Designing a minibinder against a Staphylococcaceae sigma factor

The target was a sigma-70 family RNA polymerase sigma factor from Staphylococcaceae.

Target sequence: MKEYTPKDVIGMMRTYSDDIKMRDRLKREYEEERNASSVSAAQYGIESVMPHGNGVSNPTQKAAEQLLLQYGALERVQAKIDFIDERSKRIHKNQHIVTLALRLEGETCQYIANILEVKRTRVQNIINEMAQLMCKNDEEYRLYCAKKNINPIY

Starting binder sequence: SRRRRRRRELSELLRFLFSELLSARQQVSSGGSAAARRRRRRLRRHLEELYAEVRRLGDDDDDD

Predicted starting complex, target first:
Amino acid sequence: MKEYTPKDVIGMMRTYSDDIKMRDRLKREYEEERNASSVSAAQYGIESVMPHGNGVSNPTQKAAEQLLLQYGALERVQAKIDFIDERSKRIHKNQHIVTLALRLEGETCQYIANILEVKRTRVQNIINEMAQLMCKNDEEYRLYCAKKNINPIY
Amino acid sequence: SRRRRRRRELSELLRFLFSELLSARQQVSSGGSAAARRRRRRLRRHLEELYAEVRRLGDDDDDD
């Protein structure tokens, strides 16, 4: 699991809905580029009866480099999503669960405040508390759970 | 007590609905299909309605 600060996580919660859309787009682009590279490789192999291992050419090398760049972008976006999905399991207070669910759906803090019937500043504090909980390492999290008399989620 | 058991039941259901929302987003890339988008909207609506009931019973999740 990648290391993030609470400030990072607050931002990741805010952008989560957009990150999902970005991941979807990057996955489509990655698959399209991979398929284009596969067709090009098949062309070389069928028409030339080339031995395997002779794949170092400008078109083949360029395609591989492009796939690595696209995969890197996808990996970075996916890492943020995975962190949020995994660490959201730590959230168990009803008010916090609703806040997180709506925030991850892309709703504003004001909308969430209306649903909870609290002030917007309370929602901001809840988000900060959740981000801090998500960032606790294993020992800090176990101590938090013991203090709150709850069973830790791994 | 009956009220405490009801609150626990609602809290468990709330957590279940949240888990379902997360699962829906993981399996369907941002809900590209109309069916996936409708499912997420239903889950959100149920979650909001359920929280309204939790509020009526006196939410015990205050952080001391």
């Amino acid at each position: 699991m990648k290391e993030y600060t609470p400030k990072d996580v607050i931002g990741m919660m805010r952008t989560y809905s957009d990150d999902i859309k970005m991941r979807d787009r990057l996955k489509r682009e990655y698959e399209e580029e991979r398929n284009a590279s596969s067709v090009s490789a098949a062309q070389y192999g069928i028409e030339s009866v080339m031995p395997h291992g002779n794949g170092v050419s400008n078109p083949t090398q360029k395609a591989a480099e492009q796939l690595l760049l696209q995969y890197g972008a996808l990996e970075r976006v996916q890492a943020k999503i995975d962190f949020i999905d995994e660490r959201s399991k730590r959230i168990h207070k009803n008010q916090h669960i609703v806040t997180l669910a709506l925030r991850l759906e892309g709703e504003t803090c004001q909308y969430i405040a209306n649903i909870l019937e609290v002030k917007r500043t309370r929602v901001q504090n809840i988000i900060n508390e959740m981000a801090q909980l998500m960032c606790k390492n294993d020992e800090e999290y176990r101590l938090y759970c013991a203090k709150k008399n709850i069973n830790p989620i791994y | 007590s009956r009220r405490r058991r009801r609150r626990r039941e609602l809290s468990e259901l709330l957590r279940f609905l949240f888990s379902e929302l997360l699962s829906a987003r993981q399996q369907v890339s941002s809900g590209g299909s109309a069916a996936a988008r409708r499912r997420r909207r239903r889950l959100r609506r149920h979650l909001e309605e359920l929280y309204a009931e939790v509020r009526r019973l006196g939410d015990d999740d205050d952080d001391d």

All structures and binding outcomes described here were predicted by a computer model, not measured.

1. The first mutant carried S19N in the binder's first helix, where Ser19 had no stable contact with the target. The edit was predicted to be neutral, and the starting design remained the parent sequence. Asn19 found no partner either, so this exchange of small polar side chains probably mattered little to the interface.

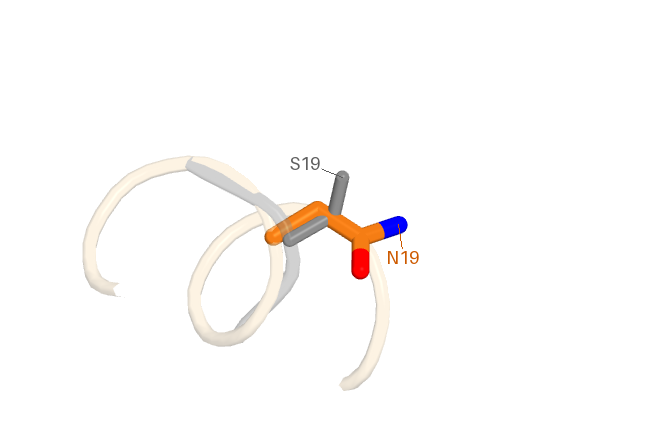
The S19N edit, with no target residue near enough to draw; close-ups show the old side chain in gray, the new one in orange and target residues in blue. The close-ups each come from a single predicted structure, whose polar contacts are dashed; the discussion ignores those that don't recur across predictions.

2. R44Y replaced an arginine in the binder's second helix that lay against the target's Glu107 and formed a salt bridge with it. This mutant was predicted to bind worse and was dropped. Tyr44 packed against the target's Ala101, Leu102 and Glu105, with hydrogen bonds to Glu105 and the Ala101 backbone. Those new contacts apparently could not make up for the lost charge pair.

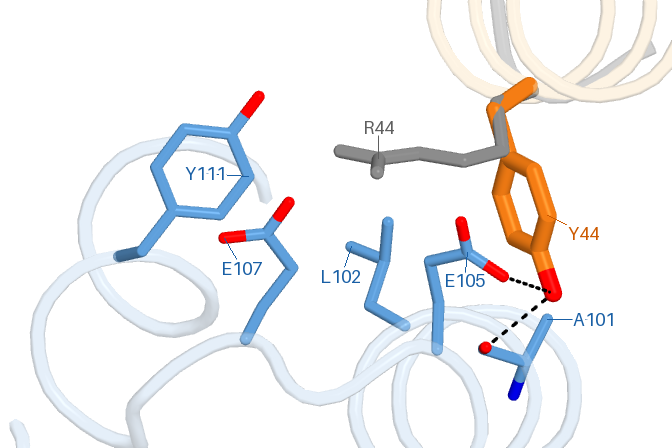
R44Y beside target residues Ala101, Leu102, Glu105, Glu107 and Tyr111.

3. R44K changed the same arginine, the partner of the target's Glu107. Predicted binding was stronger, and this mutant became the parent sequence. Lys44 kept the salt bridge while packing against the target's Leu102 and Glu105, and the binder's Glu48 settled against the target's Tyr111. Lysine may suit this spot because it offers both a positive charge and a slim hydrocarbon stem, whereas tyrosine supplied packing without the charge.

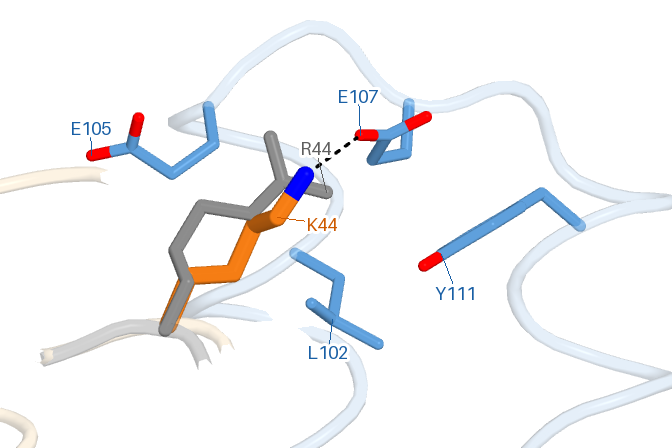
R44K with the target's Leu102, Glu105, Glu107 and Tyr111.

4. L47M altered a second-helix leucine that rested on the target's Val98 and Ala101. Affinity was expected to stay about the same, and the edit was not kept. Met47 held on to Ala101 alone, suggesting that this hydrophobic position had some latitude in side-chain shape.

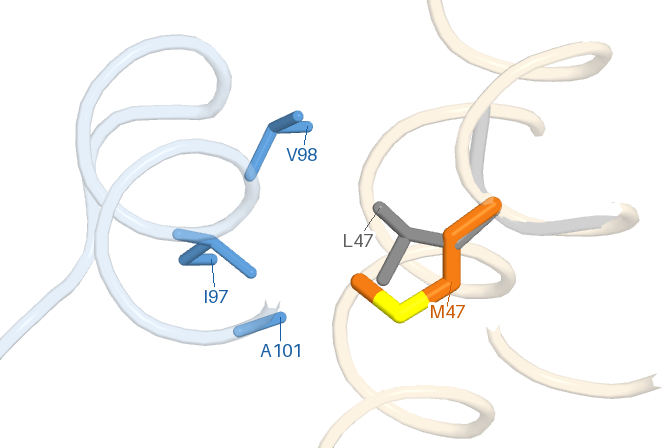
L47M near the target's Ile97, Val98 and Ala101.

5. F18P/L21M combined edits in the first helix. The binder's Phe18 sat against the target's Ser88, Ile97, Leu100, Ala101 and Leu104, while Leu21 only grazed Ala101 and Glu105. The pair was predicted to be deleterious and was discarded. Pro18 reached just Ile97 and Ala101, and Met21 leaned on Glu105. Proline covers far less surface than phenylalanine and disrupts helical hydrogen bonding, making it a plausible cause, although neither edit was tested alone.

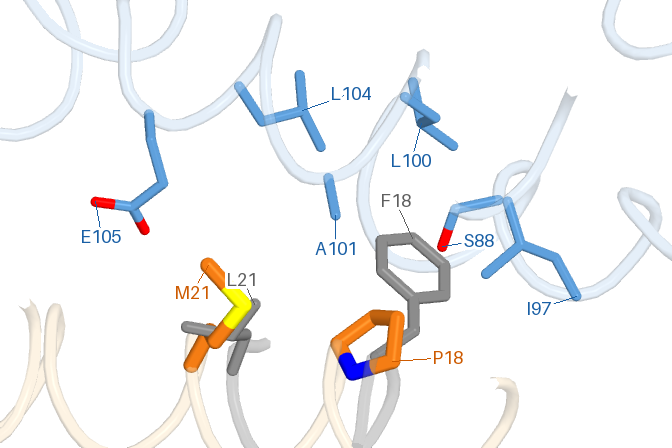
F18P/L21M among the target's Ser88, Ile97, Leu100, Ala101, Leu104 and Glu105.

6. Q26R changed a first-helix glutamine that hydrogen-bonded to the target's Asp85. The mutant was predicted to bind about as well as the parent sequence, which stayed in place. Arg26 turned the hydrogen bond into a salt bridge. Charged groups pay to shed their water, which may have offset the added attraction.

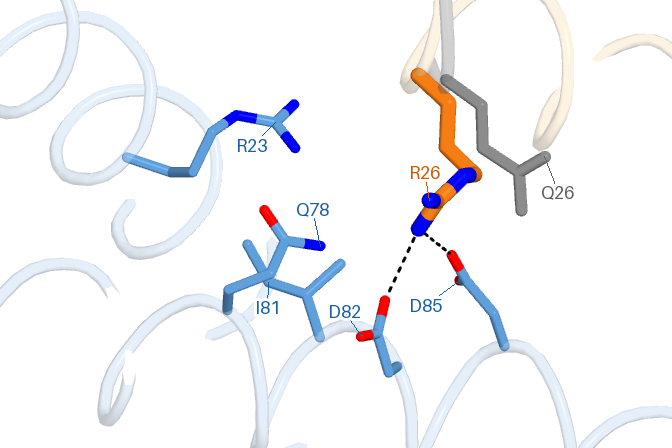
Q26R with target residues Arg23, Gln78, Ile81, Asp82 and Asp85.

7. R55Y/D63S edited the second helix and the tail after it. The binder's Arg55 packed and formed a salt bridge with the target's Glu117, and hydrogen-bonded to the Ile115 backbone; Asp63 only brushed the target's Lys93. Together the edits were expected to reduce affinity, so they were rejected. Tyr55 made glancing contact with Leu116 and Glu117, and Ser63 had no regular partner. Losing the arginine's interactions seemed the likelier cause, but the pairing left that uncertain.

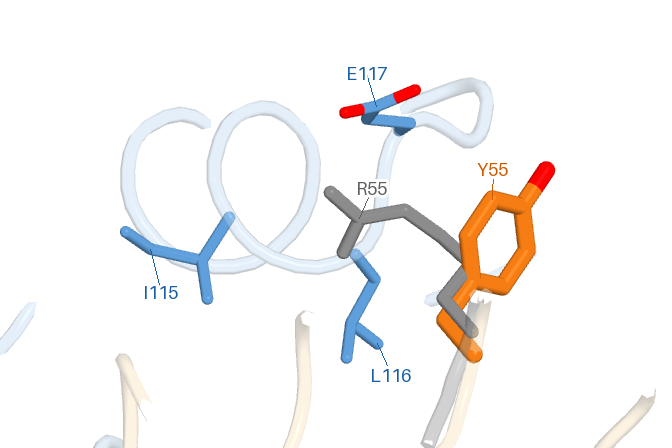
R55Y beside the target's Ile115, Leu116 and Glu117.

8. F18W/R40Y replaced the binder's Phe18, on the hydrophobic patch around the target's Ile97 and Leu100, and Arg40, a second-helix residue that skimmed the target's Glu105. Predicted binding was much weaker, and both edits were dropped. Trp18 hydrogen-bonded to the target's Ile91 backbone but lost Leu104, while Tyr40 packed and hydrogen-bonded with Glu105. The binder also shifted, pulling its Leu14 off the target's Val98 and its Arg15 off Ile97. The larger ring may have fitted poorly, though the edit at position 40 could also have been responsible.

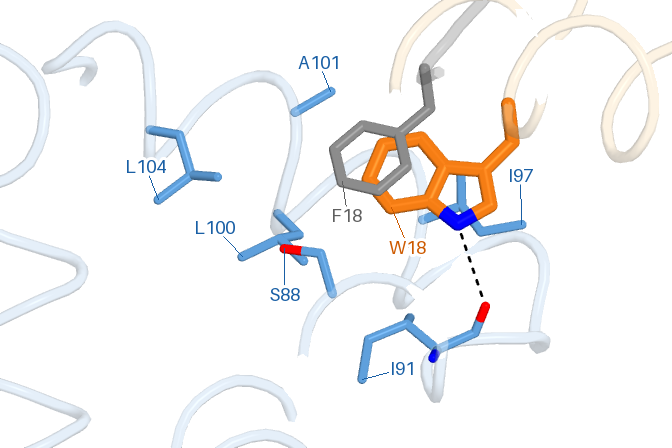
F18W with the target's Ser88, Ile91, Ile97, Leu100, Ala101 and Leu104.

9. V28P changed a valine late in the first helix that had only fleeting contact with the target's Lys27. It was predicted to be neutral and was not carried forward. Pro28 lightly touched the target's Asp24 and Lys27. Proline was probably tolerated because the position lay near the end of the helix and contributed little to the interface.

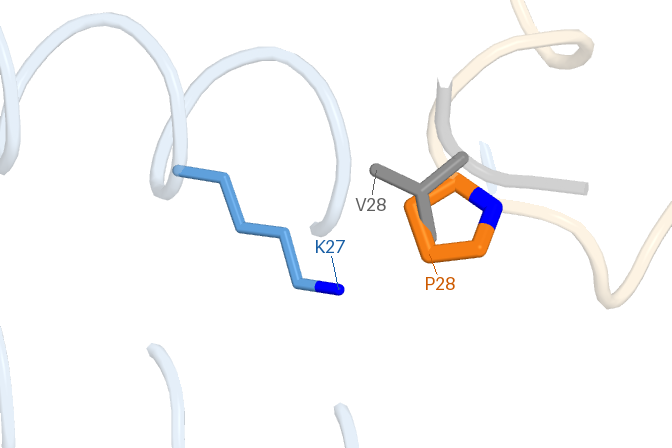
V28P next to the target's Lys27.

10. D63L replaced the tail aspartate that hovered near the target's Lys93. Predicted binding was essentially unchanged, as was the parent sequence. Leu63 formed no lasting contact, which suggested that the aspartate had contributed little. That also made Arg55 the stronger suspect in mutant 7.

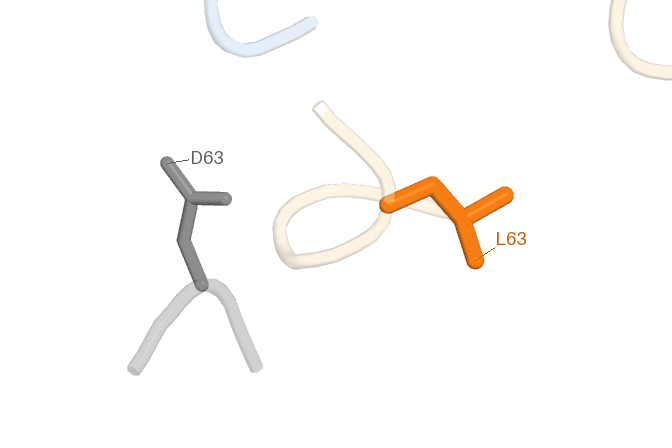
D63L with the old binder laid onto the new pose and no target residue close enough to draw.

11. G31S/D59W changed the binder's Gly31, which sat at the end of the first helix without a steady target partner, and Asp59, a tail residue hydrogen-bonded to the target's Asn94. The combination was expected to enhance affinity and joined R44K in the new parent sequence. Ser31 still had no steady contact, and Trp59 bonded to Asn94 through its backbone. New hydrogen bonds linked the binder's Ser29 to the target's Asp24, and the backbones of binder Asp60 and target Gln95. The edits may have helped position these stretches of chain, but their contributions could not be separated.

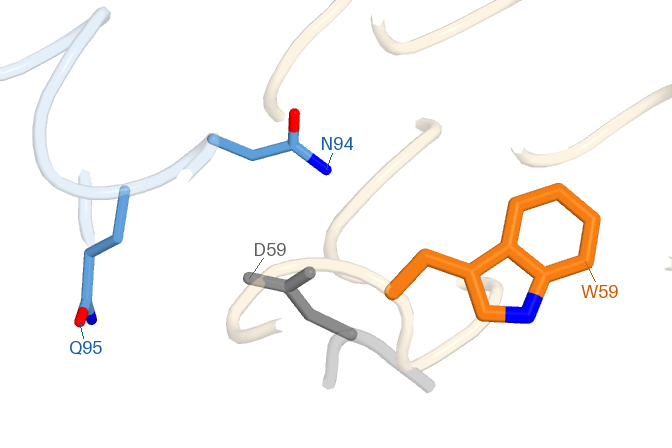
D59W beside the target's Asn94 and Gln95.

12. R55L changed only the binder's Arg55, which lay along the target's Glu117 and paired with its charge. This mutant was predicted to bind far worse and was set aside. Leu55 still packed against Glu117 but could not form the salt bridge, and the binder's Val54 and Trp59 lost their contacts with the target's Asn94. As with tyrosine in mutant 7, an uncharged side chain seemed unable to secure this end of the helix.

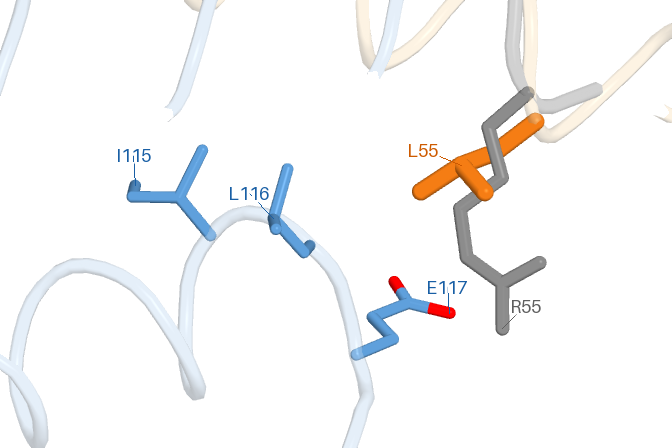
R55L with target residues Ile115, Leu116 and Glu117.

13. L21I swapped a first-helix leucine, now packed against the target's Glu105, for its isomer. The edit was predicted to be deleterious and was not adopted. Ile21 touched the same residue, so the local contacts did not explain the result. Isoleucine branches closer to the backbone and is less favorable in helices, which may have unsettled the fit; farther away, the binder's Ser29 lost the target's Asp24, and Val54 lost Asn94.

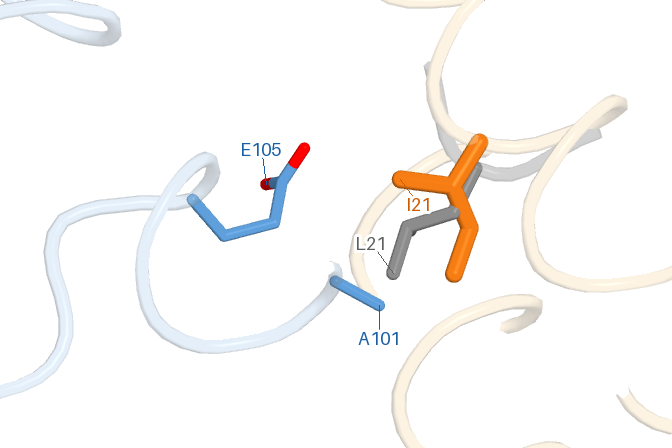
L21I near the target's Ala101 and Glu105.

14. Y51H replaced a second-helix tyrosine nestled against the target's Gln95, Val98 and Leu116. It was expected to reduce affinity sharply, and the parent sequence kept its tyrosine. His51 retained Val98 and Leu116 but lost Gln95, and the backbone hydrogen bonds from the binder's Trp59 and Asp60 disappeared. A smaller, more polar ring probably covered this partly hydrophobic surface less well.

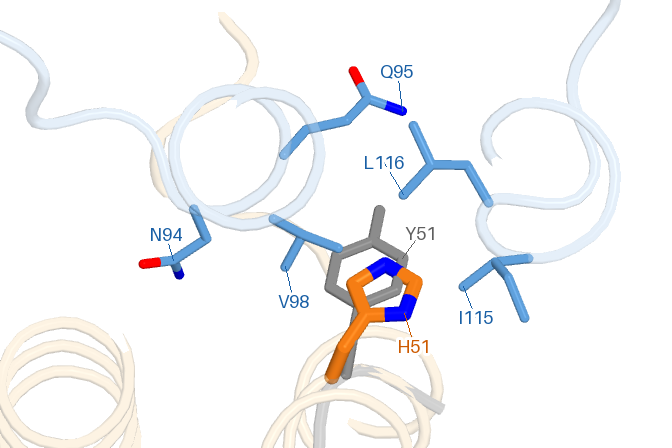
Y51H among the target's Asn94, Gln95, Val98, Ile115 and Leu116.

15. R37I changed a second-helix arginine with no persistent target contact. The edit was predicted to be neutral and was left out. Ile37 also stayed clear of the target, which probably explains why removing this positive charge mattered so little.

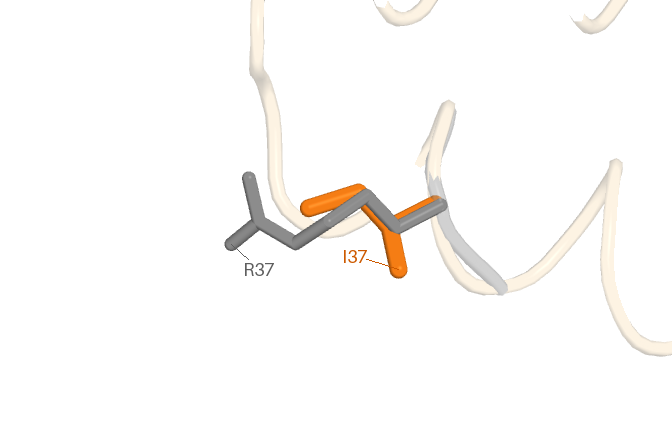
R37I, with no target residue close enough to be drawn.

16. V54L/R55L edited neighbors in the second helix: Val54, which rested on the target's Asn94, and Arg55, the partner of its Glu117. Predicted binding was weaker, and the mutant was discarded. Both leucines packed against the same target residues as their predecessors, but the salt bridge was gone, as was the bond from the binder's Trp59 to Asn94. Given mutant 12, R55L likely drove the decline, although it was smaller here for reasons the contacts left unclear.

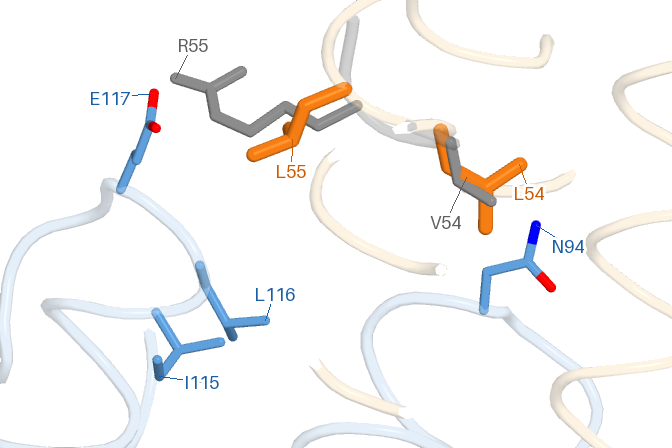
V54L/R55L with the target's Asn94, Ile115, Leu116 and Glu117.

17. F18D substituted the binder's Phe18, whose ring spanned the target's Ser88, Ile97, Leu100, Ala101 and Leu104. The mutant was predicted to bind worse and was not retained. Asp18 touched only Ile97. A short, charged side chain presumably left the hydrophobic patch poorly covered, and this single edit supported a role for Phe18 that mutants 5 and 8 could only suggest.

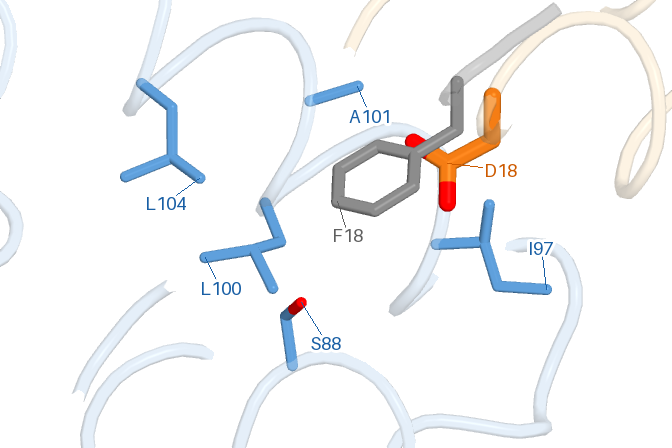
F18D against the target's Ser88, Ile97, Leu100, Ala101 and Leu104.

18. V28P/R55L changed the binder's Val28, which had no consistent contact in this parent sequence, and Arg55, salt-bridged to the target's Glu117. The pair was predicted to be deleterious and was dropped. Pro28 grazed the target's Arg23, Asp24 and Lys27, while Leu55 packed on Glu117 without a charge to offer. The backbone bonds from the binder's Trp59 and Asp60 were lost too. Since V28P alone had been predicted to be neutral in an earlier parent sequence, R55L was again the probable cause.

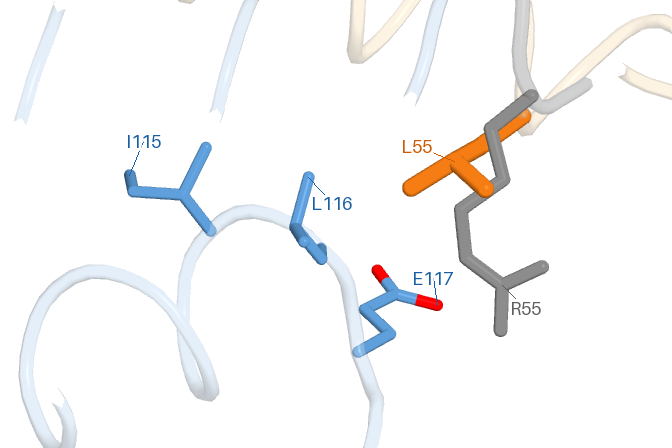
R55L beside target residues Ile115, Leu116 and Glu117.

The best design overall was mutant 11, which carried G31S/R44K/D59W relative to the start. It was predicted to bind far better than the starting design, and its interface was modelled with confidence.

Final binder sequence: SRRRRRRRELSELLRFLFSELLSARQQVSSSGSAAARRRRRRLKRHLEELYAEVRRLGWDDDDD

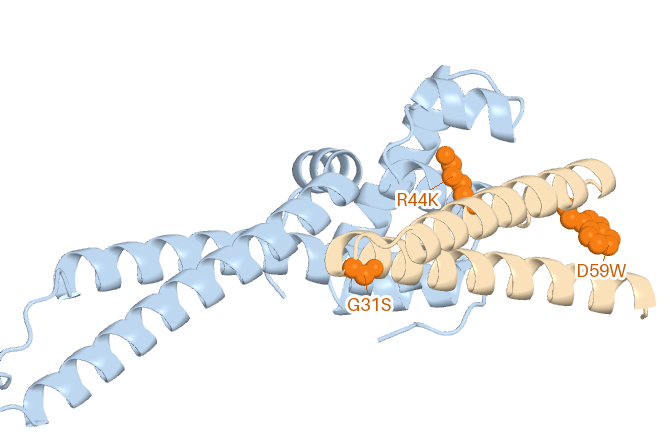
The whole final complex, with the target in pale blue, the binder in pale orange and side chains that differ from the start as orange spheres.

For this target, the predictions favored aromatic packing combined with well-placed positive charges. Phenylalanine suited binder position 18, over the target's Ile97, Leu100, Ala101 and Leu104, and tyrosine suited position 51, against Gln95, Val98 and Leu116. Arginine at binder position 55 paired with the target's Glu117, and lysine was preferred at 44, where it reached Glu107 while packing on Leu102. Leucine was favored over isoleucine at 21. The models also favored Ser31 and Trp59 as a pair, with the tail's backbone hydrogen-bonded to the target's Asn94 and Gln95.

The predictions argued against uncharged replacements at binder positions 44 and 55, histidine at 51 and aspartate at 18. Proline and tryptophan at 18 were also suspect, though each was tested only alongside another edit. Positions 19, 26, 28, 37, 47 and 63 tolerated the single edits tried, without a predicted gain. New contacts alone were a poor guide: the favored designs added them while preserving the aromatic packing and the salt bridges to the target's Glu107 and Glu117.